# Mutating a nanobody against an AraC family ligand binding domain

The target is an AraC family ligand binding domain-containing protein from Lentilactobacillus kisonensis.

Target sequence: MEDHYISISCLPLPTFIQGGYAIFEPGENHPNRNDLQYFLLIFIVKGQLFISEDGENYTINANEMFILLPRHHHYSWKPTETQTEYYWVHFSITGKWVQAKEPVKVGSEIDIPTLHYFTPTVTMYLKKETVLYQ

Starting nanobody, numbered sequentially along the chain: QVQLQESGGGLVQPGGSLRLSCAASGRIRSDDSGSWFRQAPGKEREFVAVAYGNGGNTFYADSVQGRFTVSRDDAKNTVYLQMNSLKPEDTAVYYCAIMRWLPGDGFERYWGQGTQVTVSS

Predicted structure:
């Protein structure tokens, strides 16, 4: 059973690093990586991507979002078959996070004495794969 | 920034063979992907073959699987397409392309000028 939720402490806040939009011609593929230090969020607008993470193969279709984990091995297990368009976002989490089948509370209330204020930490829950309906 | 020039096209009889070369003006990086596309008169450009970077797999369009072989020689900054058992329906202009990864998840794509392959008796 694949993990279904990425549960994230919101203190320190998630940091967006970079985002963009990709257009692949048929036969093109997503990079092969095992040392990316960021989470990678993909949202498919058109076509589909065929991504493996740690040997598990996924087909990510149009109107789906998918999240790849930092420092895990991901690659295309086959090339795109049609023109494929997607948004991508790199973001980092320096606080606590876990991937599990169920949402897991990982946030806590944290006093930050050097800043002389108290900010409650909540848990943000992201699904590994999310299908958006029109 | 990378210029590509194909060569090795020409006229060949059905069943014959040709080897296309794609010379790059700059260095081909180990993580670049090298690919071939073709366009027959009156048709859209179509994918033929790709050699992925970093020692990745090769992939082929169904119409050429088993007959064509893509390869790369990074030391010579060249991508090749060996075409065997050629058929009249392989007649097209063949284009080389390089896909280069940029920081983040960005990339650039570079196209060659094309070389004509004609398969006819």
């Amino acid at each position: 059973m694949e993990d279904h939720y990425i549960s994230i402490s919101c203190l320190p806040l998630p940091t967006f690093i970079q985002g963009g939009y990709a257009i692949f011609e048929p036969g093109e593929n997503h990079p092969n990586r095992n040392d990316l230090q960021y989470f990678l969020l993909i949202f498919i607008v058109k076509g589909q991507l065929f991504i493996s993470e740690d040997g598990e193969n996924y087909t990510i279709n149009a109107n789906e979002m998918f999240i790849l984990l930092p420092r895990h091995h991901h690659y295309s297990w086959k090339p795109t078959e049609t023109q494929t368009e997607y948004y991508w976002v790199h973001f980092s989490i320096t606080g606590k996070w876990v991937q599990a089948k169920e949402p897991v509370k990982v946030g806590s209330e944290i006093d930050i004495p050097t800043l002389h204020y108290f900010t409650p930490t909540v848990t943000m829950y992201l699904k590994k794969e999310t299908v958006l309906y029109q | 920034q990378v210029q590509l020039q194909e060569s090795g096209g020409g006229l060949v009889q059905p069943g014959g063979s040709l080897r296309l070369s794609c010379a790059a003006s700059g260095r081909i990086r180990s993580d670049d992907s090298g690919s071939w596309f073709r366009q027959a008169p009156g048709k859209e450009r179509e994918f033929v073959a790709v050699a992925y970077g970093n020692g990745g797999n090769t992939f082929y369009a169904d119409s050429v699987q088993g007959r064509f072989t893509v390869s790369r020689d990074d030391a010579k900054n060249t991508v090749y397409l060996q075409m065997n058992s050629l058929k009249p329906e392989d007649t097209a202009v063949y284009y080389c392309a390089i896909m280069r990864w940029l920081p983040g998840d960005g990339f650039e794509r570079y196209w060659g000028q094309g070389t004509q392959v004609t398969v006819s008796s």

All structures, and all gains or losses in binding, are computed rather than measured.

## CDR3 and CDR2 around the target's F24–R33 stretch

The first design combines S33T and D105E. Binder S33 grazes target N29, while D105 hydrogen-bonds to target H30, forms a salt bridge with R33 and rests against L40 and W88. Predicted binding is stronger, and this becomes the working design. E105 keeps those polar bonds and adds one to target H90, while T33 has no lasting contact. The longer acid's reach is a plausible cause, though neither mutation is tested alone.

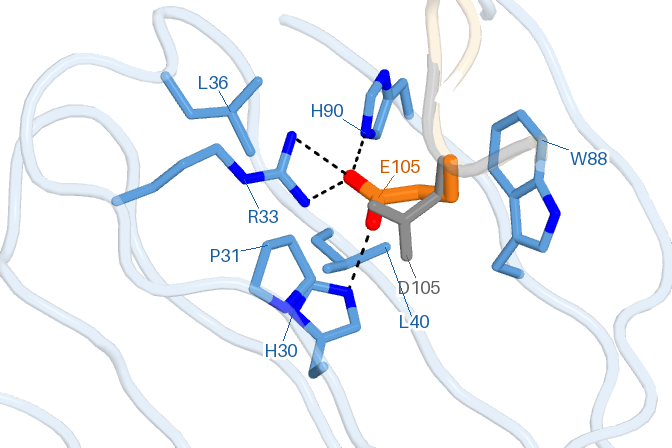
D105E, with the old side chain gray, the new one orange, and target residues including H30, R33 and H90 blue. In every panel, a dashed line is a polar contact in that particular model; the text goes by what most predictions agree on, which may be fewer bonds.

Next come N54D, at a residue brushing target N32, and F107I, at a ring lying against target A22 and F24. The design ranks worse. I107 keeps F24 but loses A22, and D54 finds no stable partner. Isoleucine may cover this hydrophobic patch less well.

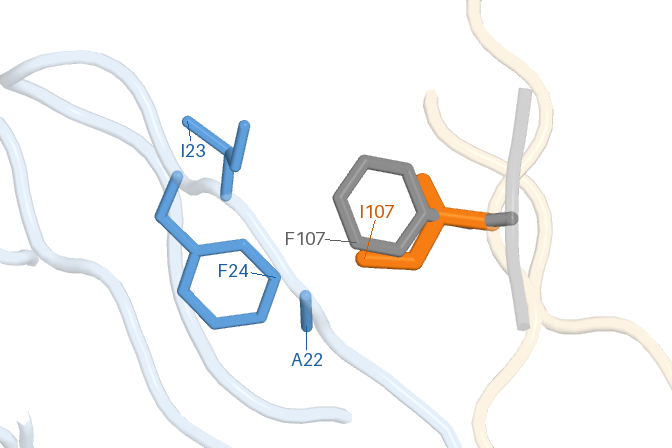
F107I beside target A22, I23 and F24.

Y52H and W101I replace two large aromatics. Y52 hydrogen-bonds to the target's G27 backbone and touches E28, N29 and S76; W101 covers target F24, H30 and P31. Predicted affinity falls. H52 bonds to the target's S76 backbone instead, and I101 retains only P31. The lost tryptophan surface may outweigh the new contacts.

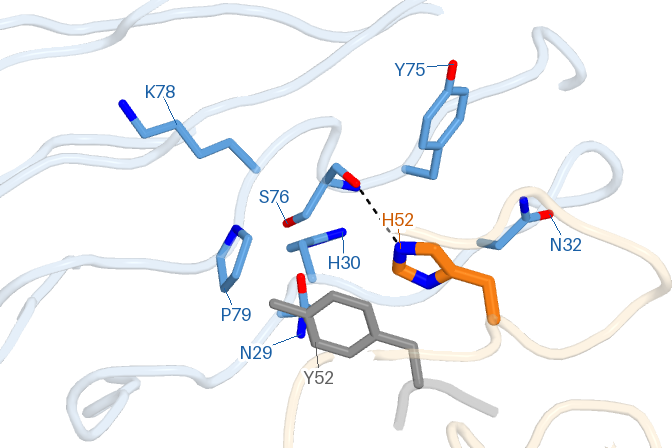
Y52H among target N29, N32, Y75 and S76.

F59Y alters a ring resting on target W77, K78 and P79, and E105Q neutralizes the acid paired with target R33. Predicted binding is far weaker. The complex cannot be modelled reliably, so losing the salt bridge is only a suspected cause.

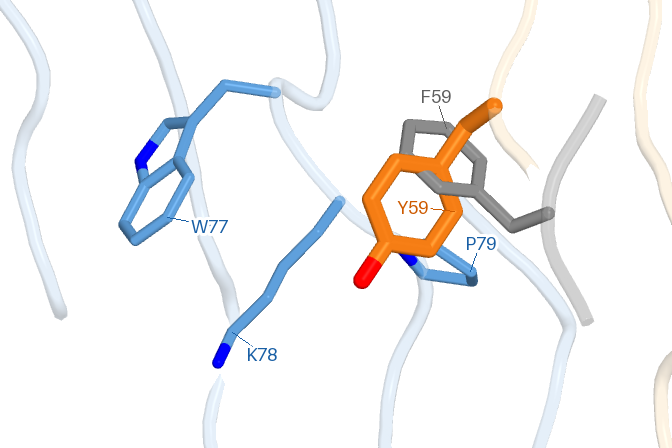
F59Y beside target W77, K78 and P79.

V50K puts a charge at a residue skimming target G27, while W101V removes the ring over target F24, H30 and P31. The pair is predicted to impair binding severely. No dependable structure emerges; a crowded lysine and lost packing could both contribute.

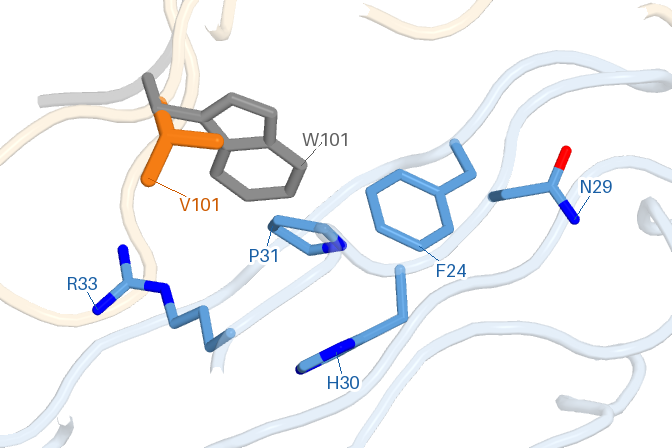
W101V near target F24, H30 and P31.

N54Q lengthens the residue grazing target N32, and M99I replaces a methionine lying on target F24 and E28. This design is predicted to bind more weakly. Q54 has no settled contact, I99 loses F24, and binder Y52 loses its backbone hydrogen bond. A branched side chain probably lacks methionine's reach.

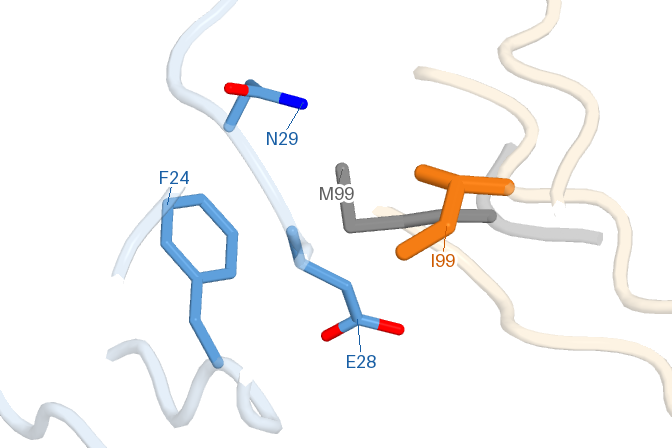
M99I beside target F24, E28 and N29.

## The pocket at target H30, R33 and W88, and its surroundings

F59Y returns with E105W, changing the ring on target W77–P79 and the acid bonded to target H30, R33 and H90. Predicted affinity falls sharply. Y59 keeps only P79. W105 reaches further hydrophobic target residues, including I42, I51 and L68, but gives up the hydrogen bonds and salt bridge. Extra packing apparently cannot make up for the losses at these two positions.

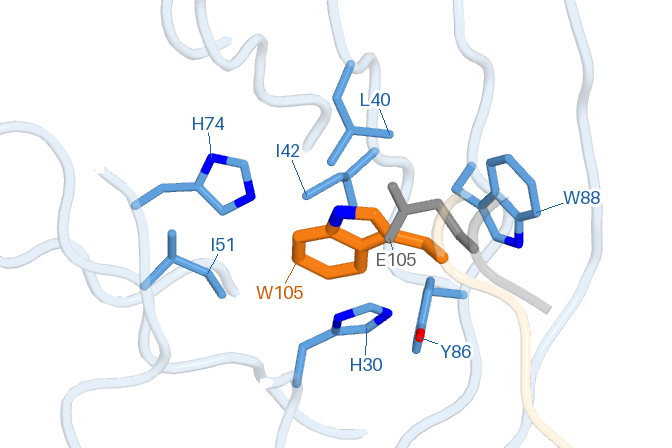
E105W among target H30, L40, I42, I51, Y86 and W88.

Another design pairs W101T with E105W, replacing the ring over target F24, H30 and P31 and the partner of target R33. It ranks far worse. With no trustworthy placement to inspect, the likely explanation is the combined loss of packing and charge pairing.

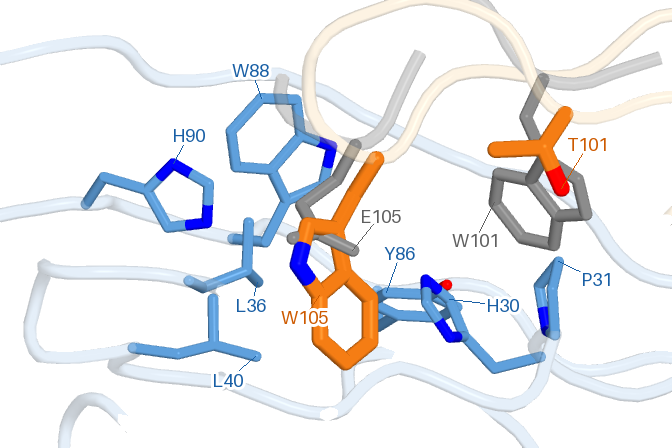
E105W and W101T near target H30, P31, L40 and W88.

Y52H and W101I are now joined by P103S. In the working design, Y52 bonds to the target's G27 backbone, W101 covers target F24, H30 and P31, and P103 just reaches target Q18. Predicted affinity rises, and all three mutations are carried forward. S103 hydrogen-bonds to Q18, H52 bonds to the target's S76 backbone, and I101 touches target P31 and R33. The same design without P103S ranks worse, so serine makes the difference in this background, perhaps through its new bond or a more flexible loop.

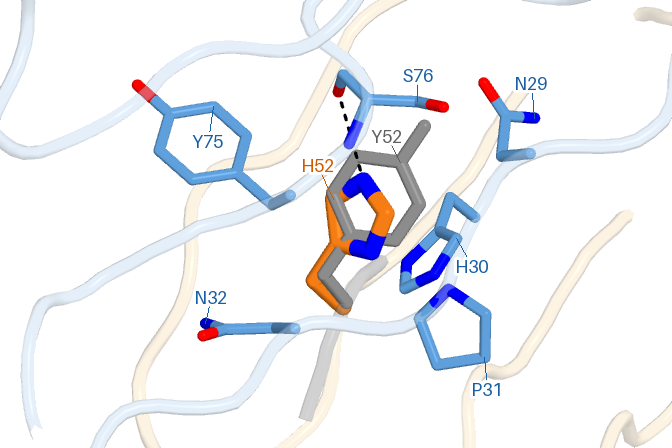
Y52H near target N29, N32 and S76, with the old binder laid onto the new pose.

N54R and R109K change two polar contacts. N54 now bonds to the target's N32 backbone, while R109 bonds to the target's I23 backbone and forms a salt bridge with E28. Predicted binding is much weaker, and the binder's placement is uncertain. Lysine may not reproduce arginine's bonding geometry, or R54 may be too bulky.

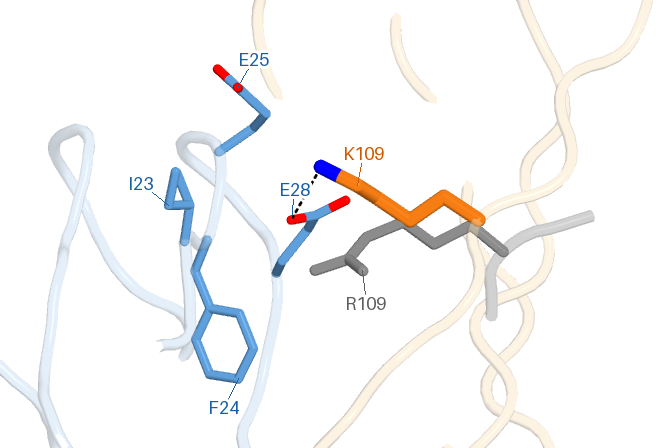
R109K beside target I23, F24, E25 and E28.

G55F and G104H add rings to two glycines, the first brushing target N32 and the second bonding through its backbone to target R33. The design ranks far worse. No reliable complex is available, but these loop positions may need glycine's small size or flexibility.

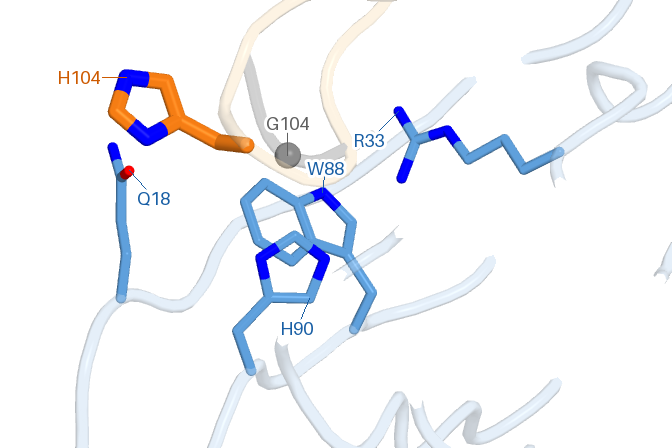
G104H near target Q18, R33, W88 and H90.

G106D and E108D alter CDR3 residues with no persistent target contact. They are predicted to improve binding and enter the working design. D106 only grazes target Q18 and W88, and D108 remains unengaged. Elsewhere, the binder's G104 backbone gains a bond to target Q18 and H52 picks up target N29, while some other packing is lost. The benefit may be indirect, through loop shape.

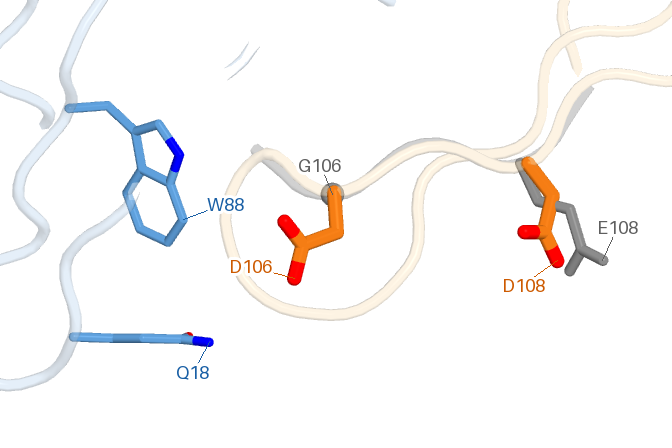
G106D and E108D, with target Q18 and W88.

## CDR2, CDR1 and the charged contacts of CDR3

H52F is combined with E105D. H52 bonds to the target's S76 backbone amid N29, N32 and Y75; E105 now bonds to target H30, Y86 and R33. Predicted affinity drops steeply. D105 keeps the same partners, but F52 loses the hydrogen bond and shifts toward target K78 and P79, and binder G53 releases target N32. This suggests a disturbed CDR2, without excluding a cost from the shorter acid.

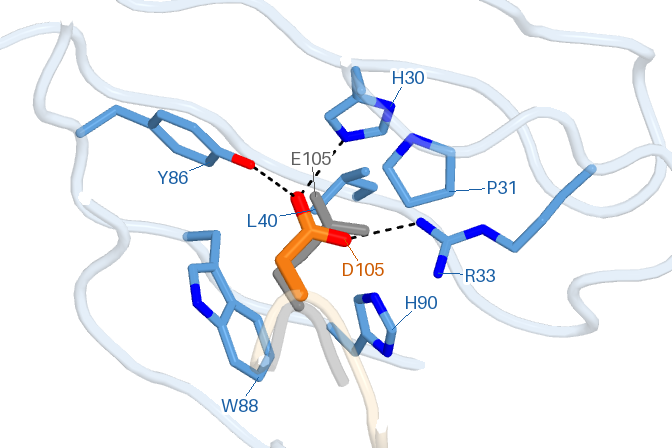
E105D among target H30, R33, Y86 and W88.

R29S and L102T change binder residues that make no sustained contact with the target. The design ranks worse. Neither new residue engages, but binder D31 comes near the like-charged target D35, and E105 loses target Y86 while gaining H90. Any explanation through these shifts is indirect and tentative.

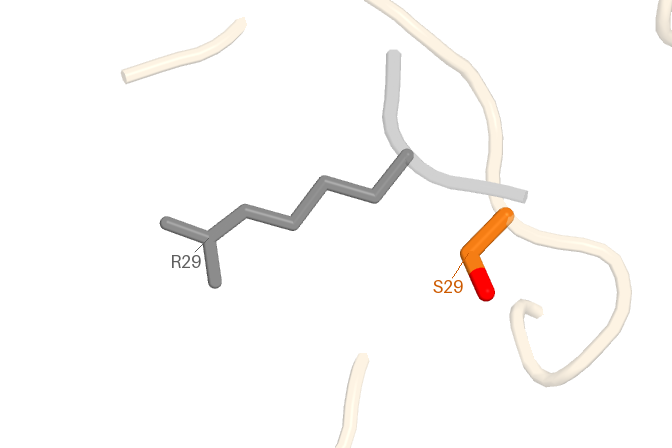
R29S, with no target residue close enough to draw.

G34A, N54S and N57R come together. Binder G34 has no regular partner, N54 bonds to the target's N32 backbone, and N57 bonds to target Y75. Predicted binding is essentially unchanged, and the mutations are not kept. S54 makes backbone hydrogen bonds to target N32 and H73, while R57 merely brushes Y75. Gains and losses may cancel.

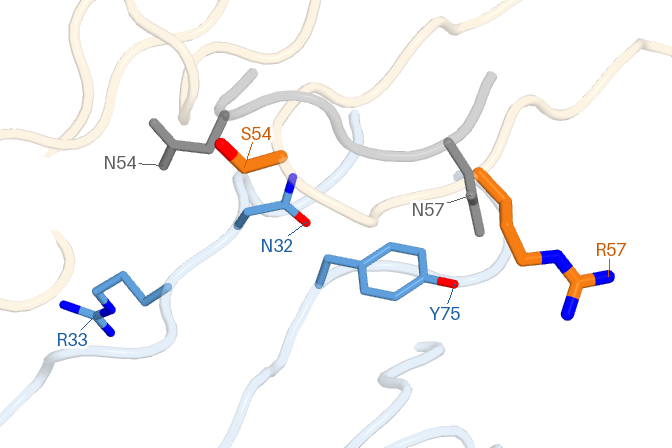
N54S and N57R near target N32, R33 and Y75.

H52M with E105D again replaces the histidine bonded to target S76 and shortens the acid paired with target R33. The design is predicted to bind more weakly. M52 touches target N29 and N32 but loses Y75 and S76; D105 keeps its partners and adds a backbone bond to target W88. With D105 present, methionine costs less than phenylalanine, perhaps because it is more adaptable.

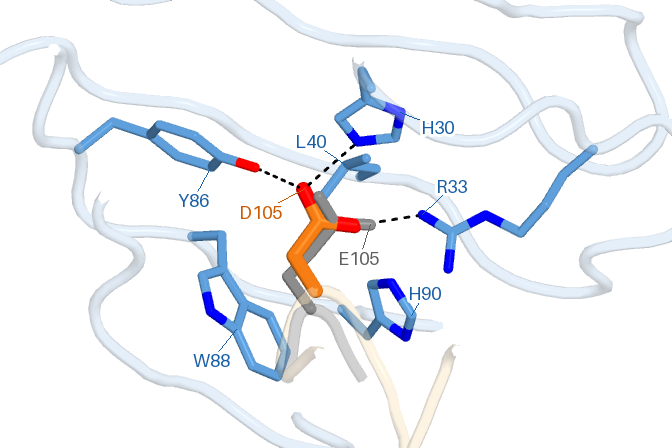
E105D beside target H30, R33, L40 and W88.

E105L and R109M substitute hydrophobic side chains for those forming salt bridges with target R33 and E28. Predicted binding is far weaker. The model settles on no convincing complex, consistent with a need for one or both charge pairs.

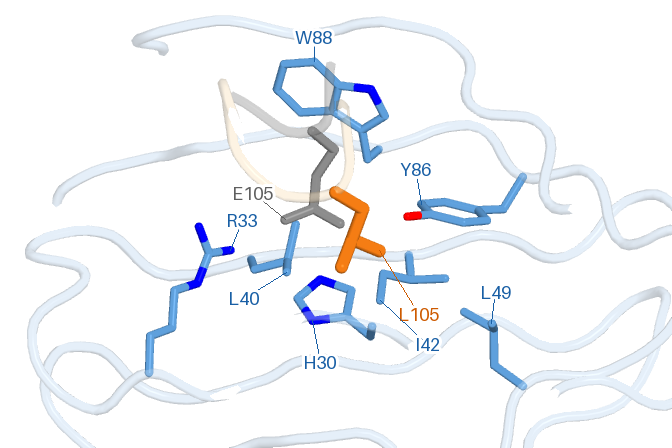
E105L near target H30, R33 and L40, with the variant laid onto the earlier design's pose.

G53A and N57T change a glycine whose backbone bonds to target N32 and an asparagine bonded to target Y75. The design ranks about the same and is not adopted. Both bonds give way to simple contact, but binder D31 gains a backbone bond with target N32, which may compensate.

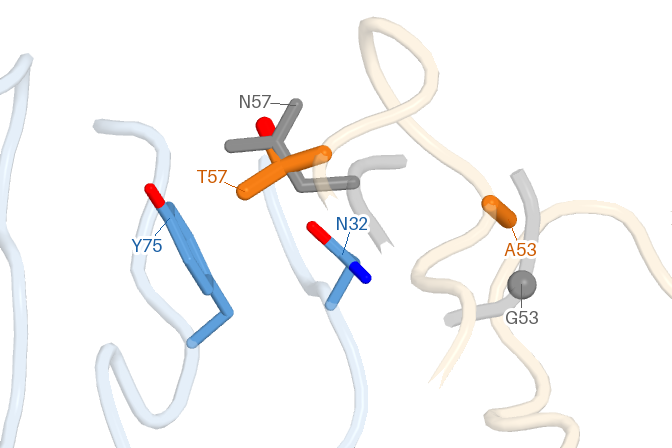
N57T and G53A beside target N32 and Y75.

## The whole interface

The best design carries S33T, Y52H, W101I, P103S, D105E, G106D and E108D. It ranks far better than the start, and its interface is predicted with confidence.

Final sequence: QVQLQESGGGLVQPGGSLRLSCAASGRIRSDDTGSWFRQAPGKEREFVAVAHGNGGNTFYADSVQGRFTVSRDDAKNTVYLQMNSLKPEDTAVYYCAIMRILSGEDFDRYWGQGTQVTVSS

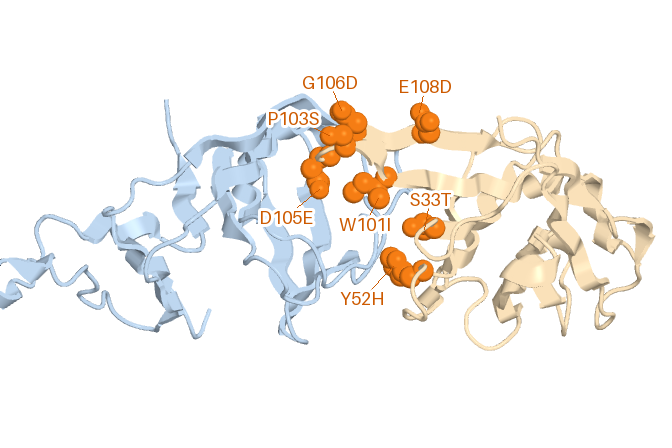
The final complex, with the target pale blue, the binder pale orange and side chains that differ from the start as orange spheres.

The predictions favor an acid at binder position 105, with glutamate in the best designs, pairing with target R33 and hydrogen-bonding to H30 beside L40 and W88. They also favor binder R109 against target E28 and I23, and M99 and F107 over target F24. Histidine at binder 52, bonded to the target's S76 backbone, and isoleucine at 101 are favored when accompanied by S103, which reaches target Q18. Binder F37, F47 and F59 supply aromatic packing around target G27, K78 and P79.

Designs fare worst when they remove the charge at 105, replace R109, put phenylalanine at 52, enlarge glycines 55 and 104, or combine lysine at 50 with valine at 101. Because mutations come in groups, individual blame remains an inference. Binder positions 34, 53, 54 and 57 accept some substitutions with little change in predicted binding.